# Designing a minibinder for ribosome-recycling factor

An arginine projects from a helix of bacterial ribosome-recycling factor, with two more arginines a turn along. This is the target site for a 73-residue helical minibinder.

Target sequence: MDYLDECNEKMNKSLEALKESLGTLRAGRVSAGLLDKVTANVYGSVSPIKYSANVSVLSPTDLSVKPYDPGTLKDILSGINKADLGCTVTQNGNAIILKFPAPSEDRRKDLEKQAKKYAEEAKVAIRNIRRDINTKVKKDDALSEDMKKGYDADVQKATDKHVEEVEKLLADKVKDIETI

Starting binder sequence: GKEEVRKIVLKLYEEKKNEFRDLYEEGKANVWQIDDLIAEMLAPKVPEEYLKFATDLYLELMFEAGLIKRPGQ

The two are predicted to dock like this:
């Protein structure tokens, strides 16, 4: 594995760590799993509604529950209401819509601040990987001066590319937070 | 410790910041070359374990003052 491969591998790990850290900033975004423990008395038997309905995400704060059998809609609706999920429940034809409250403006600002902090930490990590690789190349007496110059240029390009990707991940996360 | 290193960085920042800015503005050095120059200047002045911290601190001072442009912006 040459120095550029090591550089890219380590910088990619920093991007993956950033993606993971940004993923912890969910701001109350809903998922189908939120309803895993919700039950209803359907066909005379109490069971999880996910076995009797399709649960899908309509928006960051809205879920749709569409019964496989329209005749079971009232039973499923009753089960959802009994679960007291802290959401507004409405019926739209054969679908049950669950609307959850969005996070406050202050909470959004806190999440954006933390996202910016994570992105800055990733950029620092990327710069340090650049420094470490450049040190290894400089100390490698088996490399010609032309080879060292080539590595220096390629490592600089890799650094720019990964920093740009950090900024893109941050921008996407900030937009995601603002649209909840 | 870190506080002693910070004082060293601040002193050297005030002494050399305009030299690095001039290299950048004249197109003679990009941000990565300036990062290298900062690290070379700091290496004999700070413990090895703090070199990355010191270099990042110096670089952040230059970014915050607008003397060089942050990469990716």
């Amino acid at each position: 594995m040459d120095y550029l491969d090591e550089c890219n591998e380590k910088m990619n790990k920093s991007l993956e760590a950033l993606k993971e850290s940004l993923g912890t900033l969910r701001a109350g975004r809903v998922s189908a799993g939120l309803l895993d423990k919700v039950t209803a008395n359907v066909y005379g038997s109490v069971s999880p509604i996910k076995y009797s309905a399709n649960v899908s995400v309509l928006s960051p704060t809205d879920l749709s529950v569409k019964p496989y059998d329209p005749g079971t809609l009232k039973d499923i609706l009753s089960g959802i209401n009994k679960a007291d999920l802290g959401c507004t429940v409405t019926q739209n034809g054969n679908a049950i819509i669950l609307k959850f409250p969005a996070p406050s403006e202050d909470r959004r600002k806190d999440l954006e601040k933390q996202a910016k902090k994570y992105a800055e930490e990733a950029k620092v990590a990327i710069r340090n990987i650049r420094r470490d690789i450049n040190t290894k190349v400089k100390k490698d007496d088996a490399l010609s001066e032309d080879m060292k110059k080539g590595y220096d240029a390629d490592v600089q390009k890799a650094t720019d590319k990964h920093v740009e990707e950090v900024e893109k991940l941050l921008a996407d996360k900030v937009k995601d937070i603002e649209t909840i | 410790g870190k506080e002693e290193v910070r004082k060293i960085v601040l002193k050297l920042y005030e002494e050399k910041k305009n030299e690095f800015r001039d290299l950048y503005e004249e197109g003679k050095a990009n941000v990565w070359q300036i990062d290298d120059l900062i690290a070379e200047m700091l290496a004999p002045k700070v413990p090895e374990e703090y070199l990355k911290f010191a270099t990042d601190l110096y670089l952040e001072l230059m970014f915050e003052a607008g003397l060089i442009k942050r990469p990716g912006q």

Nothing here comes from an experiment: every structure and every change in binding is a computed prediction. Each mutant carries one replacement in the binder and is compared with the reference, the best design up to that point.

## Opposite the arginine cluster

Q: What does arginine in place of the binder's Asp35 do to affinity for the target?

A: It lowers predicted affinity sharply. Asp35, on helix 2, forms salt bridges with the target's Arg130 and Arg131, whereas the mutant cannot be placed reliably. A positive side chain facing two others probably turns attraction into repulsion.

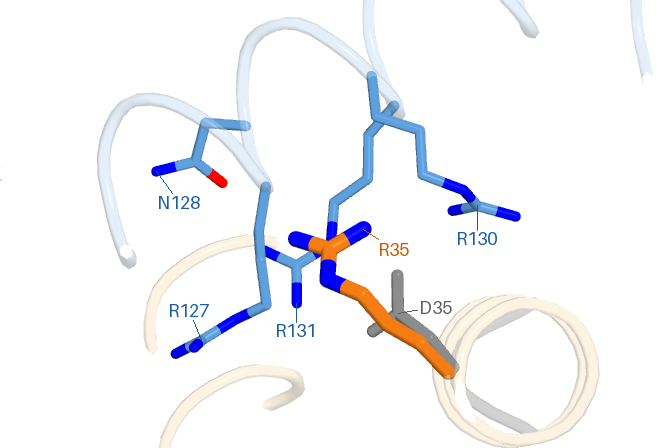
Arginine in place of Asp35, overlaid on the reference pose, with the old side chain gray, the new one orange and target Arg127, Asn128, Arg130 and Arg131 blue. Dashes in these pictures mark polar contacts in a single prediction; only those that persist from model to model count as bonds in the text.

Q: With serine in place of the binder's Glu60, would you expect a stronger or weaker binder?

A: Much weaker, by prediction. Glu60, on helix 3, pairs with the target's Arg127 but also lies near the like-charged Glu120. The mutant's position is uncertain, which suggests that the salt bridge is worth more than any relief from repulsion.

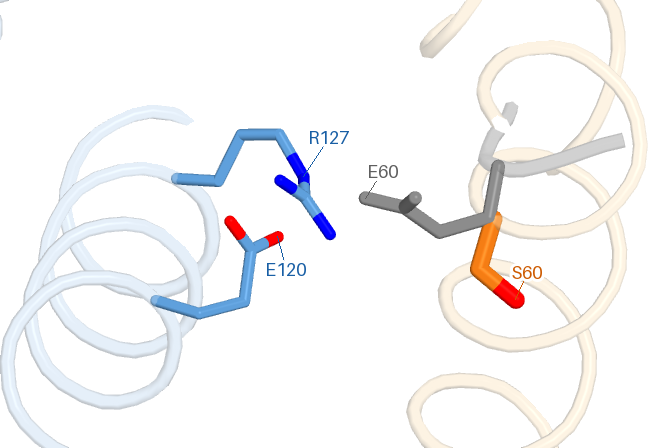
Serine in place of Glu60, with target Glu120 and Arg127.

Q: Does tyrosine in place of the binder's Asp56 do anything to binding?

A: Yes, it greatly weakens modelled binding. From helix 3, Asp56 bridges the target's Arg127 and Arg131. No dependable arrangement emerges with tyrosine, whose bulky ring may not fit where a compact polar group reaches both arginines.

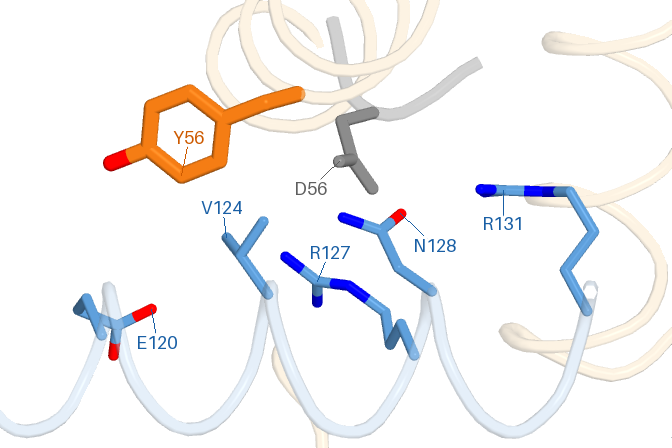
Tyrosine in place of Asp56, with target Val124, Arg127, Asn128 and Arg131.

Q: What's the binding outcome of serine in place of the binder's Asp35?

A: A large predicted reduction. The aspartate's salt bridges to target Arg130 and Arg131 again give way to an uncertain complex. Serine is small and neutral, so avoiding repulsion seems insufficient: this position appears to need the carboxylate.

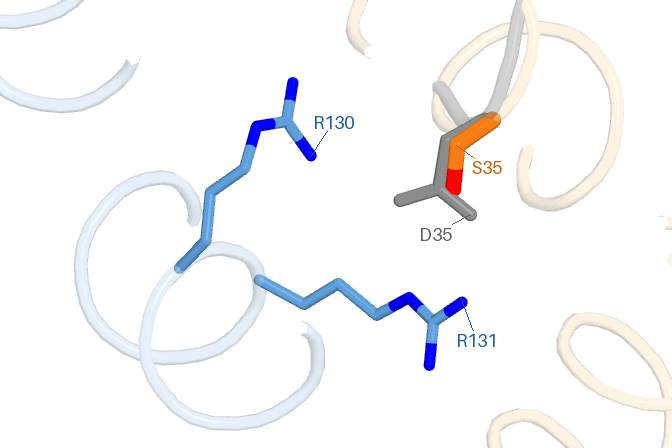
Serine in place of Asp35, overlaid on the reference pose beside target Arg130 and Arg131.

Q: What's the likely effect of tryptophan in place of the binder's Leu59?

A: A loss in predicted binding. Leu59, on helix 3, rests against the target's Arg127, whose long side chain offers a partly nonpolar surface. The mutant's placement is doubtful, perhaps because the broad ring suits that space less well. The starting design remains the reference.

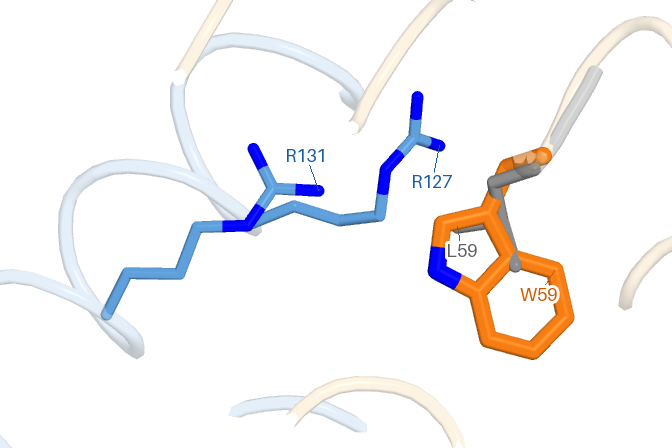
Tryptophan in place of Leu59, overlaid on the reference pose beside target Arg127 and Arg131.

## The tail loop and helix 3

Q: Is glutamate in place of the binder's Pro71 something I'd regret ordering?

A: No, it improves predicted binding. Pro71, in the tail loop, only grazes the target's Val163. Glutamate lies against Val163 and Arg127, forms a salt bridge with Arg127 and makes a backbone hydrogen bond with Lys123. These gains plausibly outweigh its closeness to the target's Glu120.

Elsewhere, binder Asp35 settles against Arg127, Asp56 gains a hydrogen bond to Asn128, and Asp36 is no longer near the target's Asp152. Binder Trp32 gives up its backbone hydrogen bond with Arg130 and its packing against Asp160. This mutant becomes the reference.

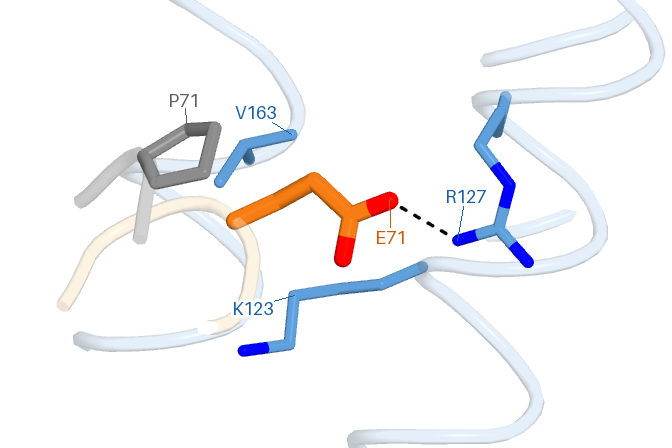
Glutamate in place of Pro71, with target Lys123, Arg127 and Val163.

Q: What does isoleucine in place of the binder's Leu59 do to affinity?

A: It lowers computed affinity. Both side chains touch the target's Arg127, although binder Asp35 loses its salt bridge to Arg130. Isoleucine branches closer to the backbone and may fit differently, but the contacts do not settle the cause.

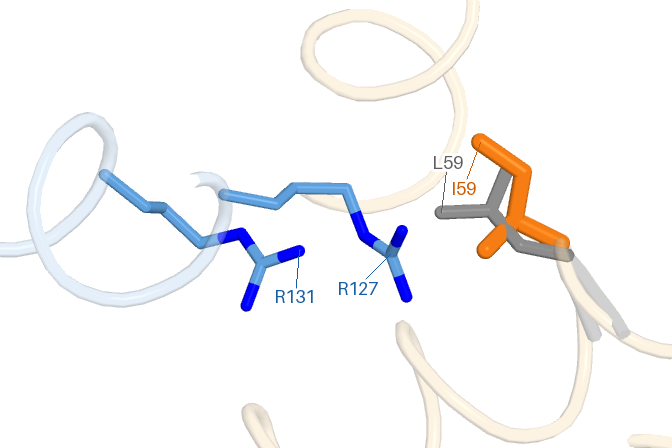
Isoleucine in place of Leu59, with target Arg127 and Arg131.

Q: Would glutamine in place of the binder's Arg70 make a stronger or weaker binder?

A: A far weaker one, as modelled. In the reference, this loop arginine lies against the target's Glu120 and forms a salt bridge with it. Shorter, neutral glutamine cannot supply that charge pairing, which may be why the mutant has no clear docking position.

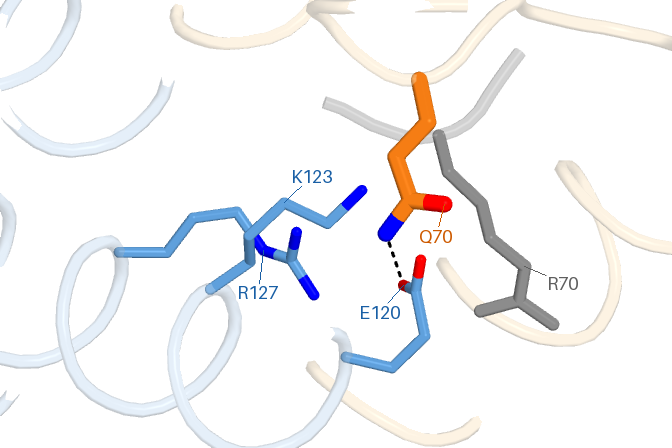
Glutamine in place of Arg70, with target Glu120, Lys123 and Arg127.

Q: Does asparagine in place of the binder's Lys52 change binding at all?

A: Yes, it strengthens predicted binding. Lys52, on helix 3, forms a salt bridge with the target's Asp132. Asparagine instead hydrogen-bonds to both Arg131 and Asp132 and nestles against Asn128. An amide both donates and accepts hydrogen bonds, which seems to suit these oppositely charged neighbours.

Binder Glu48 also gains a salt bridge to the target's Lys139, while Asp35 loses its bridge to Arg130. The reference now carries Asn52 and Glu71.

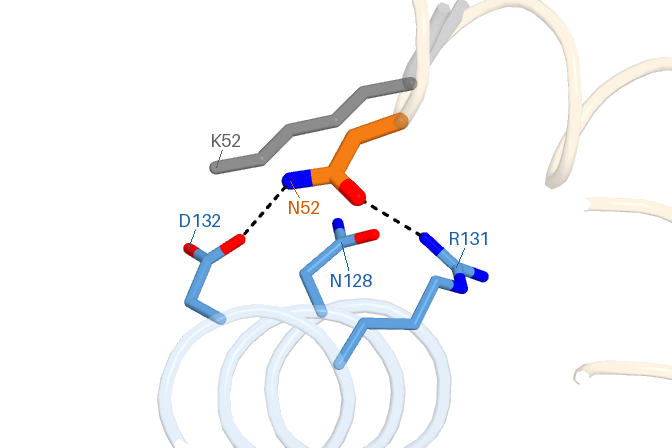
Asparagine in place of Lys52, with target Asn128, Arg131 and Asp132.

Q: What's the binding outcome of glutamine in place of the binder's Thr55?

A: A steep computed reduction. Thr55 sits on helix 3 against the target's Arg131, while the mutant yields no trustworthy complex. Glutamine's longer side chain may crowd a spot that compact threonine fills comfortably.

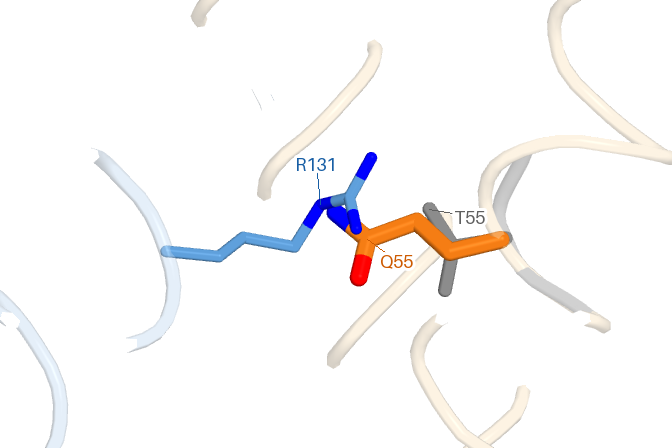
Glutamine in place of Thr55, overlaid on the reference pose beside target Arg131.

## Helix 2 and the tail loop

Q: What's the likely effect of glutamine in place of the binder's Trp32?

A: A large loss in predicted binding. The helix 2 tryptophan spreads across the target's Arg127, Arg130, Gln156, Thr159 and Val163. Of these, glutamine keeps only Arg130, adding a backbone hydrogen bond there and a hydrogen bond to Asp160. Binder Glu71 is also no longer close to the target's Glu120. Evidently these changes cannot make up for the ring's broad packing.

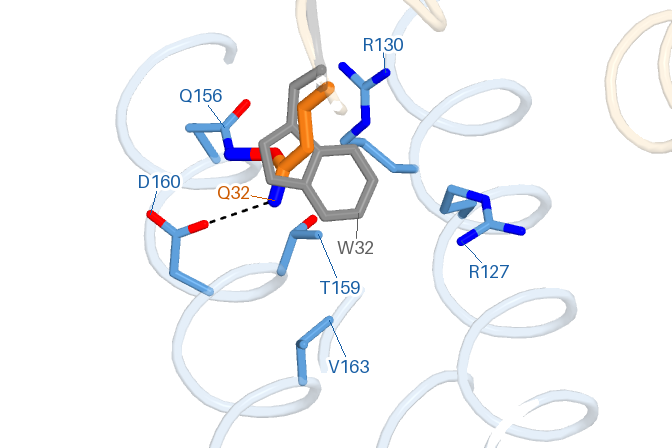
Glutamine in place of Trp32, with target Arg127, Arg130, Gln156, Thr159, Asp160 and Val163.

Q: Is aspartate in place of the binder's Glu71 something I'd regret ordering?

A: Probably, since predicted binding gets worse. Aspartate keeps the salt bridge to the target's Arg127 and avoids Glu120, but loses the packing against Arg127 and the backbone hydrogen bond with Lys123. Binder Asp35 also stops resting on Arg127. The charge is unchanged, so glutamate's extra reach seems to matter.

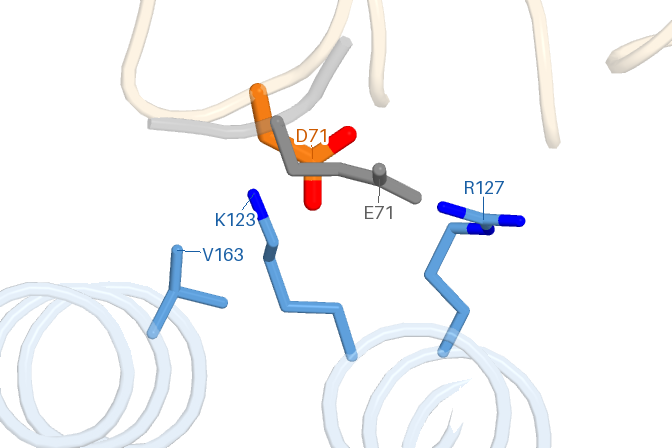
Aspartate in place of Glu71, with target Lys123, Arg127 and Val163.

Q: With Asn52 and Glu71 present, what does arginine in place of the binder's Asp35 do to affinity?

A: It lowers predicted affinity heavily. Here Asp35 leans on the target's Arg127 and pairs with Arg131, and the mutant once more lacks a credible placement. Repulsion from the arginine cluster remains the likely reason.

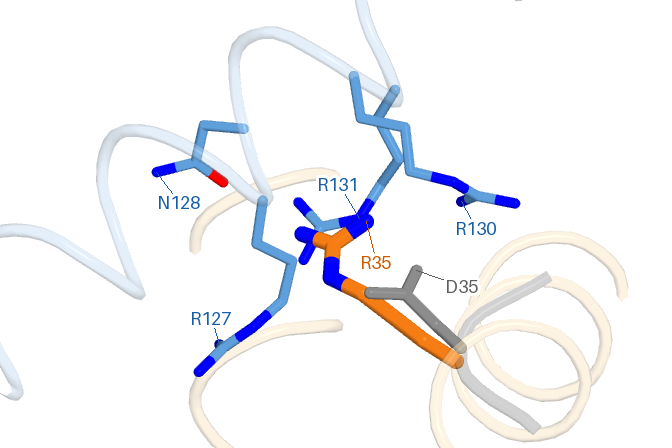
Arginine in place of Asp35, overlaid on the reference pose beside target Arg127, Asn128, Arg130 and Arg131.

## Along helix 3

Q: With threonine in place of the binder's Asn52, would you expect a stronger or weaker binder?

A: Much weaker, according to the prediction. Asn52 touches the target's Asn128 and hydrogen-bonds to Arg131 and Asp132, but the mutant's contacts cannot be established. Threonine is polar too, yet its short hydroxyl probably cannot span both partners.

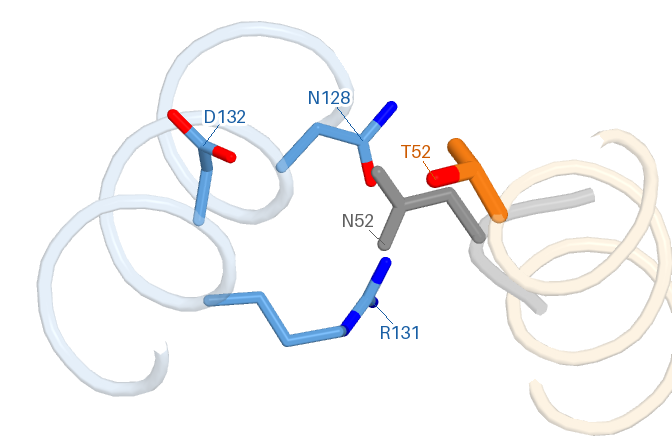
Threonine in place of Asn52, with target Asn128, Arg131 and Asp132.

Q: Does isoleucine in place of the binder's Asp56 do anything to binding?

A: Yes, it severely weakens computed binding. Asp56 now has a hydrogen bond to the target's Asn128 as well as salt bridges to Arg127 and Arg131. Isoleucine can make none of these, which likely explains why the mutant's placement is unresolved.

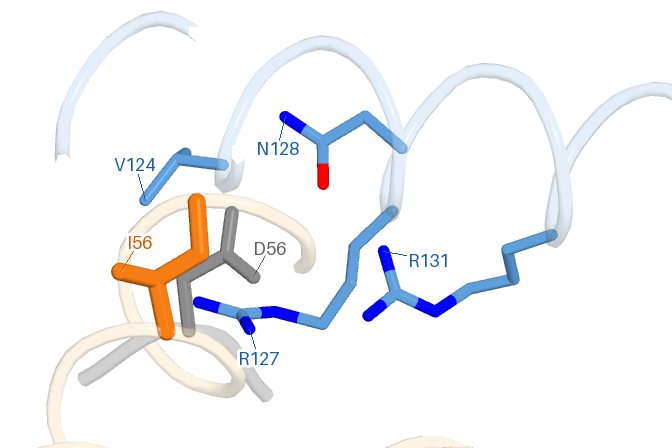
Isoleucine in place of Asp56, with target Val124, Arg127, Asn128 and Arg131.

Q: What's the binding outcome of asparagine in place of the binder's Asp56?

A: A predicted improvement. The salt bridges to target Arg127 and Arg131 become hydrogen bonds, and the bond to Asn128 stays. Taken with tyrosine and isoleucine, this suggests that compact shape and hydrogen bonding matter more here than charge, though the contacts do not show why the amide comes out ahead. Asn56 joins the reference.

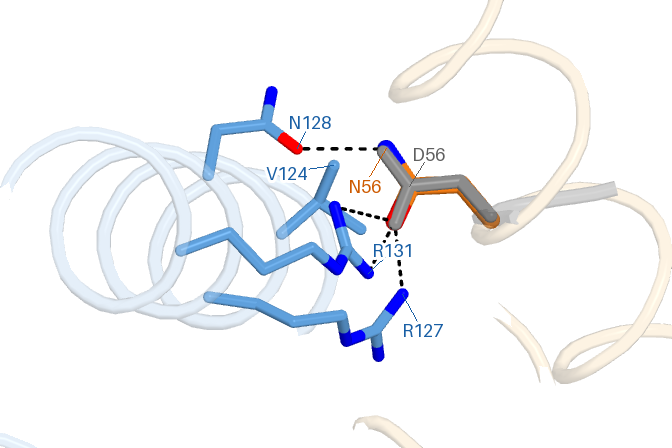
Asparagine in place of Asp56, with target Val124, Arg127, Asn128 and Arg131.

Q: On this reference, what's the likely effect of isoleucine in place of the binder's Leu59?

A: A loss in modelled binding. Either residue lies against the target's Arg127, and no other contact changes, so the contacts leave the result unexplained. Leucine stays.

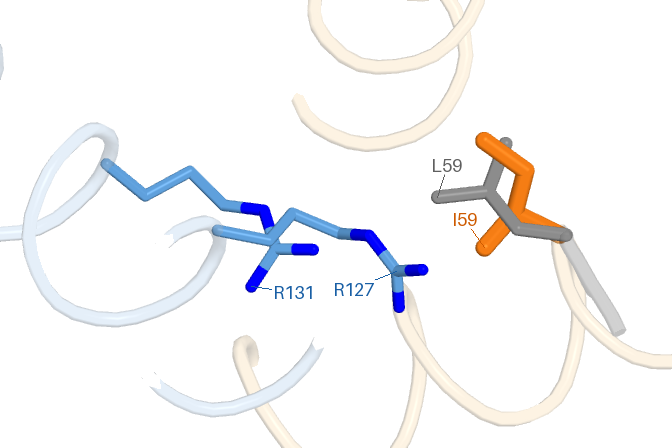
Isoleucine in place of Leu59, with target Arg127 and Arg131.

## The whole interface

The best design has glutamate in place of Pro71 and asparagine in place of both Lys52 and Asp56. It is predicted to bind far better than the start, with a confidently modelled interface.

Final binder sequence: GKEEVRKIVLKLYEEKKNEFRDLYEEGKANVWQIDDLIAEMLAPKVPEEYLNFATNLYLELMFEAGLIKREGQ

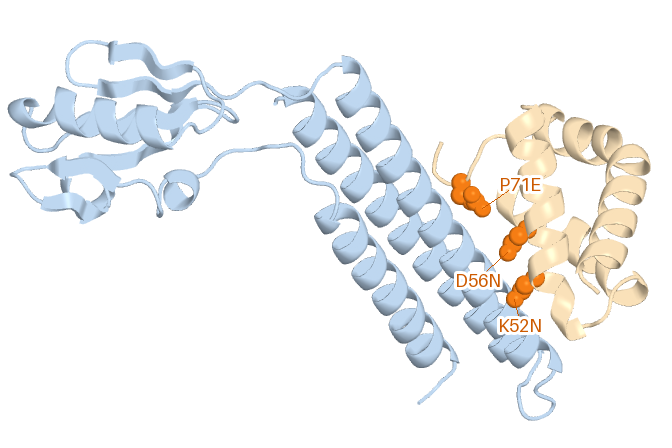
The final complex, with the target pale blue, the binder pale orange and the side chains that differ from the start as orange spheres.

The predictions favor a binder that surrounds the target's Arg127, Arg130 and Arg131 with packing, acids and amides. On binder helix 2, that means a broad aromatic ring at 32 and a carboxylate at 35, with the untested Asp36 pairing with Arg130. On helix 3, they favor asparagines at 52 and 56 for hydrogen bonding, compact threonine at 55 and leucine at 59. Glu60 also seems worth keeping, although it makes no direct contact in the final model. In the loop, they favor arginine at 70 for the target's Glu120 and glutamate at 71 for Lys123 and Arg127.

They count against a positive charge at binder position 35, losing the charge at 35, 60 or 70, and giving up the ring at 32. Larger side chains at 55 and 59 fare poorly, as do aromatic or nonpolar ones at 56. Even similar residues need care: threonine at 52, isoleucine at 59 and aspartate at 71 all reduce predicted binding.